# Engineering an antibody Fv against a PC4 domain protein

The target is the transcriptional coactivator p15 (PC4) C-terminal domain-containing protein from Nitrospinae bacterium RIFCSPLOWO2_12_FULL_45_22.

Target sequence: MSQENKLVAEIQKNDLEVVRVSLTEYKGKDYFDIRLYYREDGDWRPTKKGLTLAIGLLPELKKAIQALDKALTQQQKKEL

Starting Fv, with each chain numbered sequentially: VH: QVQLQQSGAELVKPGASVKISCKASGYTFTKYDINWVKQRPGKGLEWIGQIITSTGFVNYNGKFKGKATLTADKSSSTAYMQFSSLTSEDSAVYFCARDKPPEFDDEEYWGQGTTLTVSS VL: DIQMTQTTSSLSASLGDRVSISCRASQDVKKELNWYQQKPDGTVKLLIHYTNNLQSGVPSRFSGSGFGTDYSLTITNLEQEDIATYFCQQDFIYPLTFGAGTKLEIK

Predicted starting complex, target first:
Amino acid sequence: MSQENKLVAEIQKNDLEVVRVSLTEYKGKDYFDIRLYYREDGDWRPTKKGLTLAIGLLPELKKAIQALDKALTQQQKKEL
Amino acid sequence: QVQLQQSGAELVKPGASVKISCKASGYTFTKYDINWVKQRPGKGLEWIGQIITSTGFVNYNGKFKGKATLTADKSSSTAYMQFSSLTSEDSAVYFCARDKPPEFDDEEYWGQGTTLTVSS
Amino acid sequence: DIQMTQTTSSLSASLGDRVSISCRASQDVKKELNWYQQKPDGTVKLLIHYTNNLQSGVPSRFSGSGFGTDYSLTITNLEQEDIATYFCQQDFIYPLTFGAGTKLEIK
Repeated sequence: MSQENKLVAEIQKNDLEVVRVSLTEYKGKDYFDIRLYYREDGDWRPTKKGLTLAIGLLPELKKAIQALDKALTQQQKKEL
Repeated sequence: QVQLQQSGAELVKPGASVKISCKASGYTFTKYDINWVKQRPGKGLEWIGQIITSTGFVNYNGKFKGKATLTADKSSSTAYMQFSSLTSEDSAVYFCARDKPPEFDDEEYWGQGTTLTVSS
Repeated sequence: DIQMTQTTSSLSASLGDRVSISCRASQDVKKELNWYQQKPDGTVKLLIHYTNNLQSGVPSRFSGSGFGTDYSLTITNLEQEDIATYFCQQDFIYPLTFGAGTKLEIK
């Protein structure tokens, strides 16, 4: 059966590249995908740069992102 | 030492199905993804898809969606590729390959190939 | 899908020669271009990753170059063990695609 991604969020990297956060399903299991997409003639094409994780790992990813935020120096925080 | 051992050659009739195995050894199976590649005699290589061994998720080449099914058994450290409704177009050598992980690991390992012949 | 074109299907050269194998992508692949070697016995290995990064154990007489849509693999001081078919492959966007290969023979 074909699988479809449900787009949840998009981060503009530049005019030709976006990072997409998506939900998807395969063989009865749920996943999330974070992936770089490249613009080609009005379409967004997925690149090999990304990751797909089981949905049960989402809490661990949240913890990791919180840890990343806490690790920033005061100088790095000025860029936020 | 890292090794991918594929199952032996298959001779089958049109309409049958076949399951090709790729037994991994010498490393932690779930830390690396497995790609599958098709090579017809005298032709180039076609990427079939990639299975993420830790989750079972598969990135398929659209040409092979519905034709090939990629699976992995963590307990036996074995990846599988199954075809159904075989035709002569499916006659080829099929390779499994351990994907090159983060850019600092420059080791990519390929299985020896499995020849599939579909003949009436 | 990105088409990868190797216009030369076979190439004959002498031991010690310098040869270059060309590969053209149907669109910019951002240097995400790999080279594979398939020996006559069928074994396949990755030679070069990301245009010009030699893999461990690959002799320094192999090199890669290119950008955009045009890439090449160069072998200097050709040796008997270099008899093989060479494939380019892009891993920029899915699906991953390969060239048809260039068979190198020693005359």

All structures and effects on binding described here are computed predictions, not measurements.

1. The first variant is VH V58→A, in CDR-H2, where the valine rests against target Y26. The modelled interface improves, and this variant becomes the incumbent, the best design so far. Alanine keeps that contact, while the backbone of VH L70 gains a hydrogen bond to target Y26 and VH T71 meets target K27. A smaller side chain probably lets the neighbouring framework settle closer.

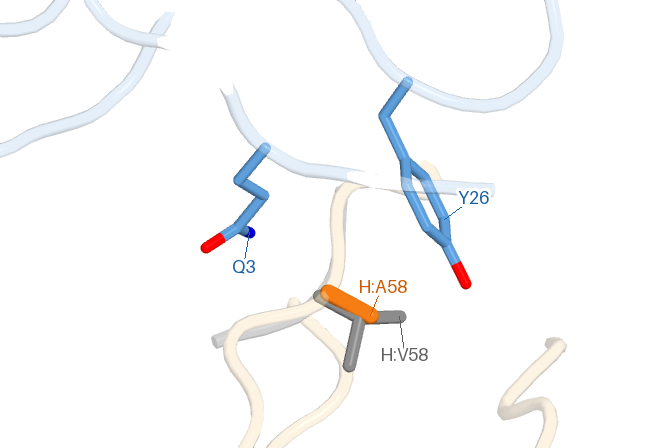
VH V58→A near target Q3 and Y26, with the old side chain gray, the new one orange and target residues blue. Here and below, any dashes link polar atoms that lie close in one sampled model; the text follows the consensus of the predictions, so the two can differ.

2. VH I52→Q + F57→Y alters CDR-H2, where I52 grazes target T52 and F57 lies against target T24, Y26, Y31 and T52. Predicted affinity increases, and both swaps are kept. The new residues make much the same contacts, and VH K65 gains a hydrogen bond to the backbone of target S2. Tyrosine preserves the ring and offers a hydroxyl, but neither swap can be credited separately.

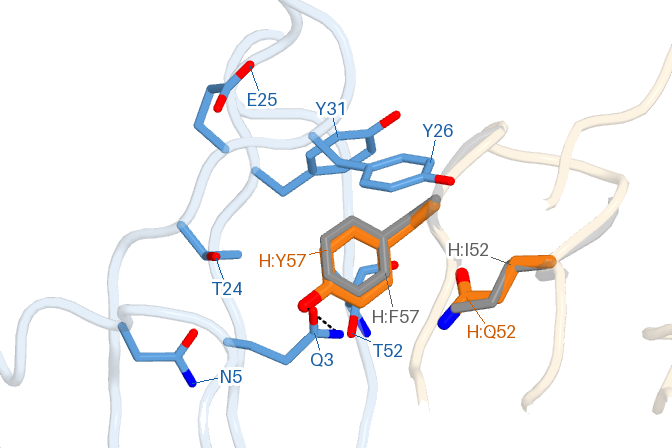
VH I52→Q + F57→Y with target T24, Y26, Y31 and T52.

3. In CDR-L3, VL F92→L + I93→Y replaces a phenylalanine that touches target Y38 and bonds backbone to backbone with target K48, and an isoleucine that touches target R45 and T47. The variant ranks higher and becomes the incumbent. VL L92 keeps the backbone bond and meets target K49, while VL Y93 covers target Y38 and T47. The pair may fit better with its ring moved along one position. Elsewhere contacts come and go, with VH T55 gaining a hydrogen bond to target K29 and VH Y60 reaching target Q3.

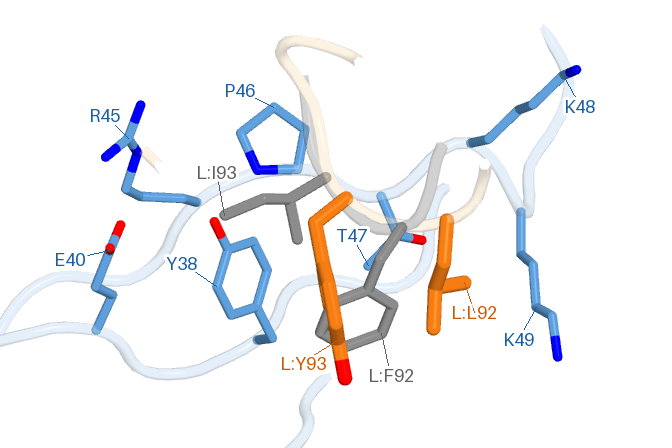
VL F92→L + I93→Y with target Y38, R45, T47, K48 and K49.

4. VH G56→L adds a side chain where CDR-H2 only brushes target Y26 and Y31. Predicted binding is essentially unchanged, so the incumbent stays. Leucine also makes only glancing contact, and the links from VH T55 to target K29 and VH Y60 to target Q3 disappear. Their loss alone apparently costs little.

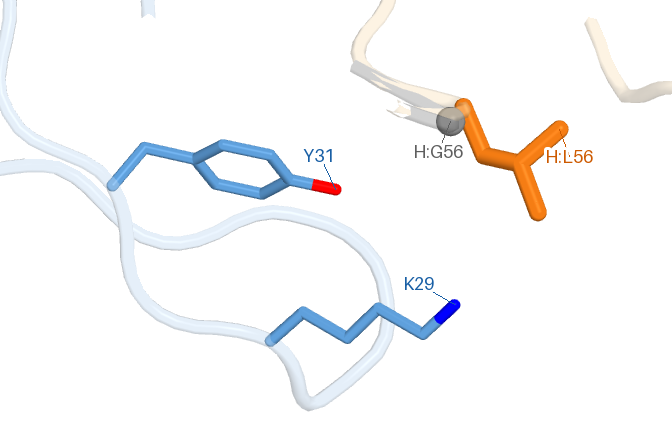
VH G56→L beside target K29 and Y31.

5. VH Y57→L removes a ring that, in the incumbent, hydrogen-bonds to target Q3 and lies against target T24, Y26, Y31 and T52. The modelled interface deteriorates sharply. Leucine loses the hydrogen bond and the contact with target T52, and VH A58 leaves target Y26. Hydrophobicity alone seems insufficient for this broad patch.

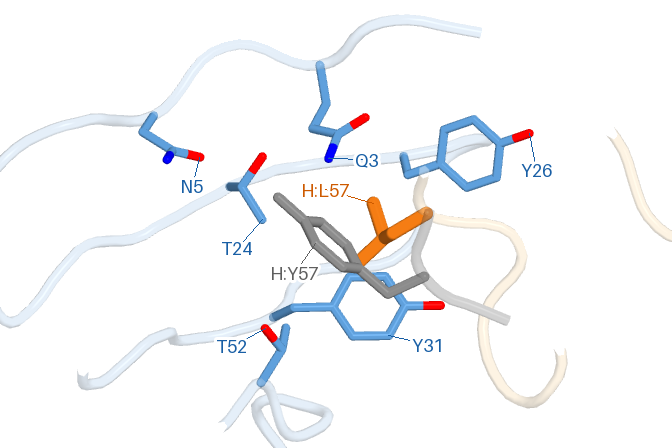
VH Y57→L with target Q3, T24, Y26, Y31 and T52.

6. VH Y57→H + D99→G changes the same tyrosine and the CDR-H3 aspartate that forms a salt bridge with target K48. Predicted binding is greatly reduced. Histidine still bonds to target Q3 but no longer covers target T24 or Y26, and glycine makes no lasting contact. Either the smaller ring or the missing charge could be responsible.

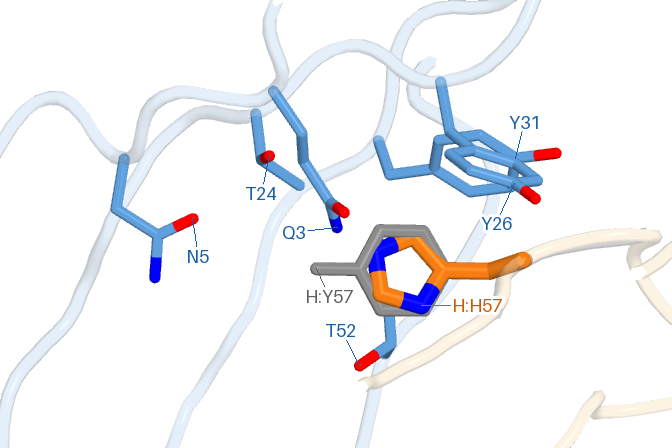
VH Y57→H with target Q3, T24, Y26, Y31 and T52.

7. VH Y57→R puts a flexible cation in place of the ring lying on target Y26 and Y31. The variant ranks far lower. The pose shifts, arginine merely skims the surface, and VH T55 loses its hydrogen bonds to target K29 and Y31. Length evidently cannot replace a flat aromatic face.

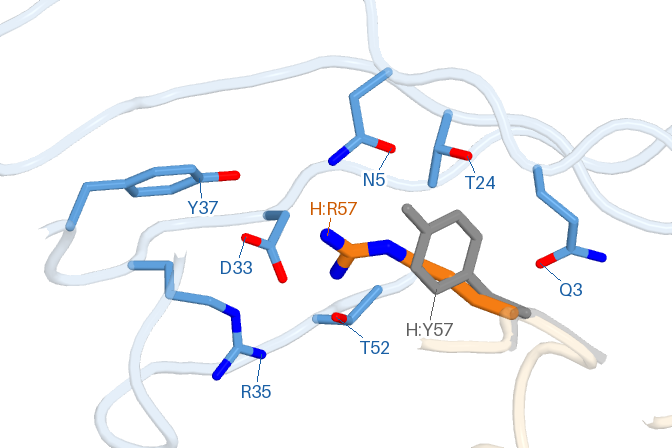
VH Y57→R near target T24, D33 and T52, with the old binder laid onto the new pose.

8. VH Y57→T exchanges the tyrosine spanning target Q3, T24, Y26, Y31 and T52 for a short hydroxyl-bearing residue. Predicted affinity decreases steeply. Threonine reaches only target Y26 and Y31, so it is probably too small for the site.

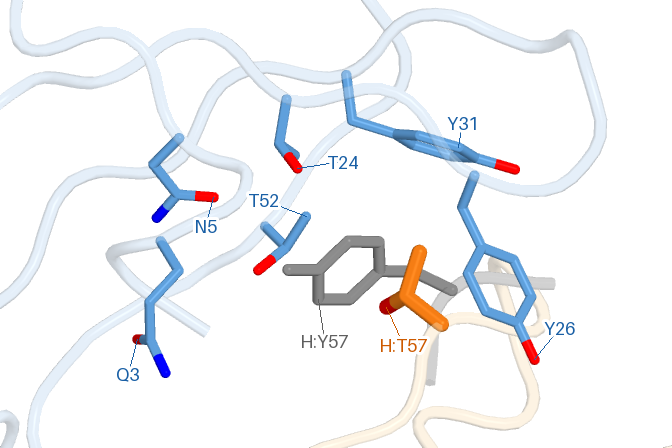
VH Y57→T with target Q3, T24, Y26, Y31 and T52.

9. VH Y57→F + A58→V restores two starting residues, replacing a pair that both hydrogen-bond to target Q3 and touch target Y26. The variant is predicted to bind much more weakly. Phenylalanine preserves the ring contacts, but both bonds to target Q3 vanish and VH T71 leaves target K27. The missing hydroxyl and the added bulk may each contribute.

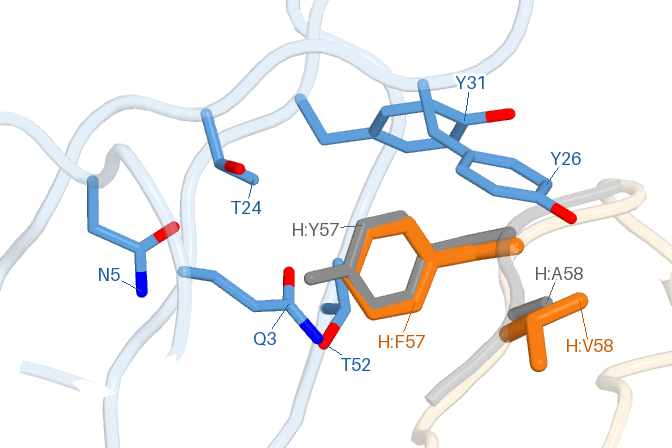
VH Y57→F + A58→V with target Q3, T24, Y26 and Y31.

10. VH Y57→V + VL D91→Q replaces the ring on target Y26 and Y31 and a CDR-L3 aspartate paired with target K48. It ranks far lower. No reliable pose emerges, so the contacts cannot explain the result or divide the blame.

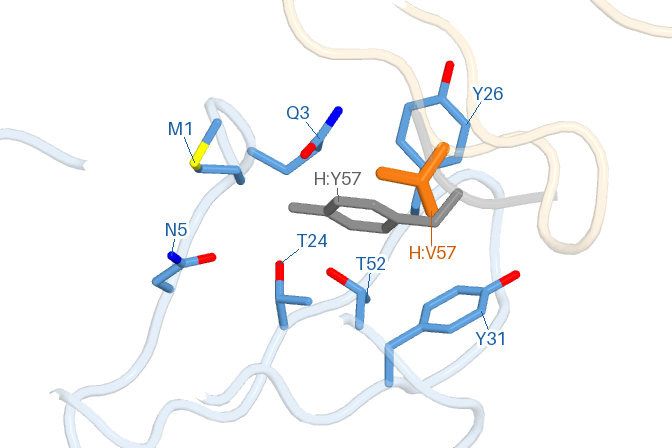
VH Y57→V with target Q3, T24, Y26 and Y31.

11. VL Y94→V changes a CDR-L3 residue that bonds backbone to backbone with target P46 and lies along target P46, T47 and K48. Predicted binding is strongly reduced. Valine keeps the bond but no longer reaches target K48, suggesting that the ring's cover of this lysine matters.

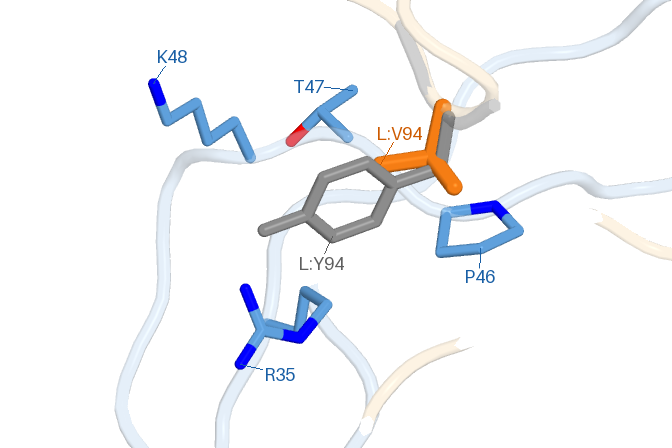
VL Y94→V with target P46, T47 and K48.

12. VH A58→V alone replaces the alanine that touches target Y26 and bonds through its backbone to target Q3. Predicted affinity decreases. Valine still meets target Y26, but the backbone bond goes, as does the contact of VH T71 with target K27. The drop is smaller than in variant 9, which suggests that the hydroxyl of VH Y57 also contributes.

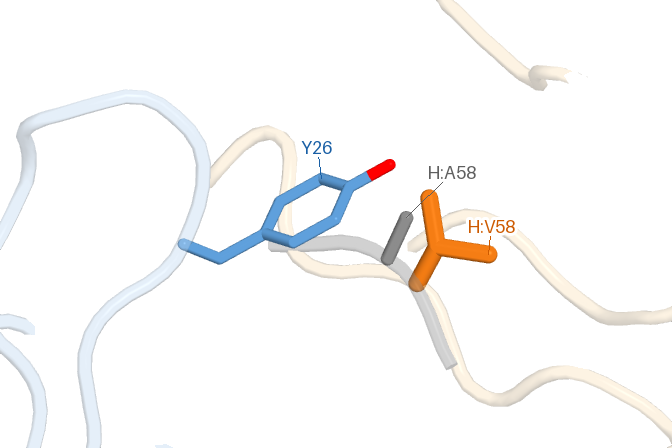
VH A58→V beside target Y26.

13. VH A58→T places a polar, branched residue at the same alanine, beside target Q3 and Y26. The modelled interface deteriorates markedly. Threonine hydrogen-bonds to target Y26, but VH Y60 loses its own bond to that residue, and the backbone bond to target Q3 is gone. Like valine, threonine probably crowds the site.

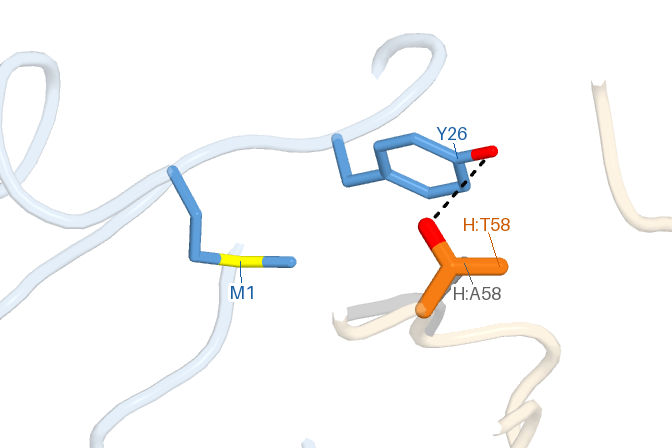
VH A58→T with target M1 and Y26.

14. VH A58→Y + VL L92→F enlarges the alanine against target Y26 and the leucine that contacts target K48 and K49. The variant ranks far lower. Its pose is too uncertain to interpret. Crowding at VH 58 is plausible, but the two swaps cannot be separated.

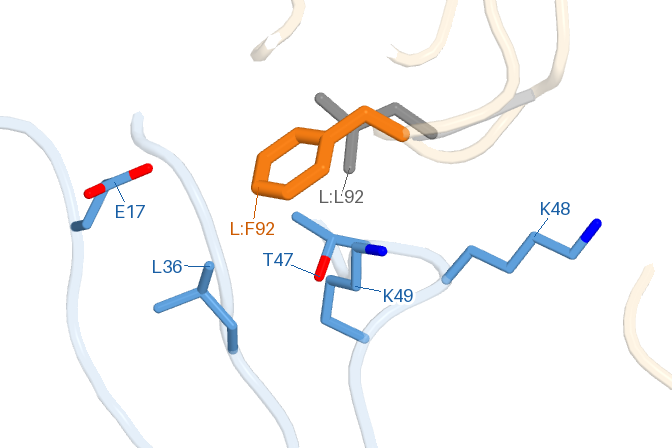
VL L92→F near target T47, K48 and K49.

15. VH P101→E changes a CDR-H3 proline that has no stable contact with the target. Predicted binding is improved, and this variant becomes the incumbent. Glutamate makes no stable contact either, and VH K100 now lies near the like-charged target K48, so the contacts do not explain the gain. A freer loop or extra negative charge facing a lysine-rich region might help.

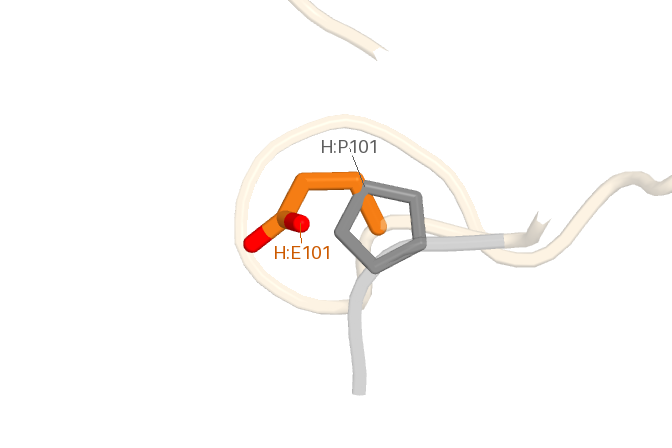
VH P101→E, with no target residue close enough to be drawn.

16. VH Q52→P + D99→E changes a glutamine that grazes target T52 and the aspartate paired with target K48. Predicted affinity decreases greatly. Glutamate keeps the salt bridge, but VH Y57 loses its bond to target Q3, and VH A58 and Y60 loosen their hold on target Y26. Proline may distort CDR-H2, although the longer acid could also contribute.

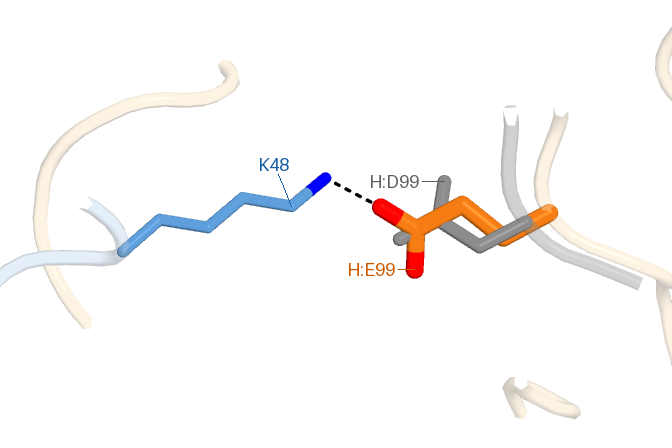
VH D99→E beside target K48.

17. VL L92→E replaces the leucine that rests on target K49 and shares a backbone bond with target K48. The variant is predicted to bind more weakly. Glutamate keeps both contacts and forms a salt bridge with target K49, but VL E32 loses its own bridge to that lysine. The new charge also approaches target E17, so it probably adds repulsion while merely replacing an existing ion pair.

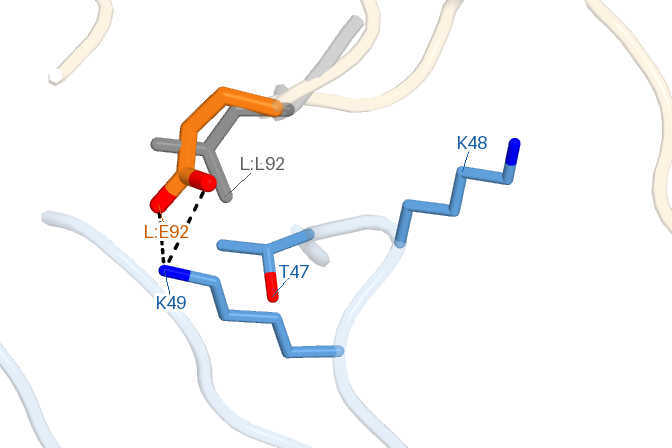
VL L92→E with target T47, K48 and K49.

The best design is variant 15, carrying VH I52→Q + F57→Y + V58→A + P101→E and VL F92→L + I93→Y. It ranks far higher than the start, and its interface is predicted with confidence.

Final sequence: VH: QVQLQQSGAELVKPGASVKISCKASGYTFTKYDINWVKQRPGKGLEWIGQIQTSTGYANYNGKFKGKATLTADKSSSTAYMQFSSLTSEDSAVYFCARDKEPEFDDEEYWGQGTTLTVSS VL: DIQMTQTTSSLSASLGDRVSISCRASQDVKKELNWYQQKPDGTVKLLIHYTNNLQSGVPSRFSGSGFGTDYSLTITNLEQEDIATYFCQQDLYYPLTFGAGTKLEIK

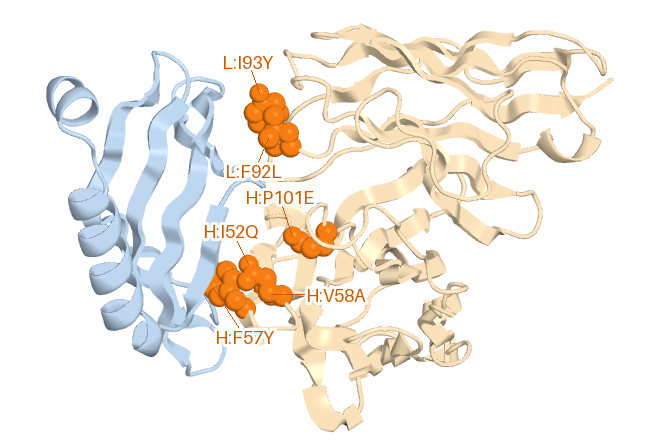
The final complex, with the target pale blue, the binder pale orange and side chains that differ from the start as orange spheres.

The predictions favor a binder that holds two patches. Around target Q3, T24, Y26 and Y31, they favor tyrosine at VH 57, for its broad ring and hydroxyl, beside a small alanine at VH 58, with VH Y60 and the nearby framework close against target Y26 and K27.

Along target Y38 and P46 to K49, they favor backbone hydrogen bonds from CDR-L3, a large ring at VL 94, and leucine and tyrosine together at VL 92 and 93. Acids at VH 99 and VL 91 pair with target K48, although neither is tested alone, and VL E32 pairs with target K49. Glutamate at VH 101 is favored for reasons that remain unclear.

The predictions argue against smaller or non-aromatic residues at VH 57, branched ones at VH 58, shortening VL 94, and an acid at VL 92, where it appears to compete for a lysine that already has a partner.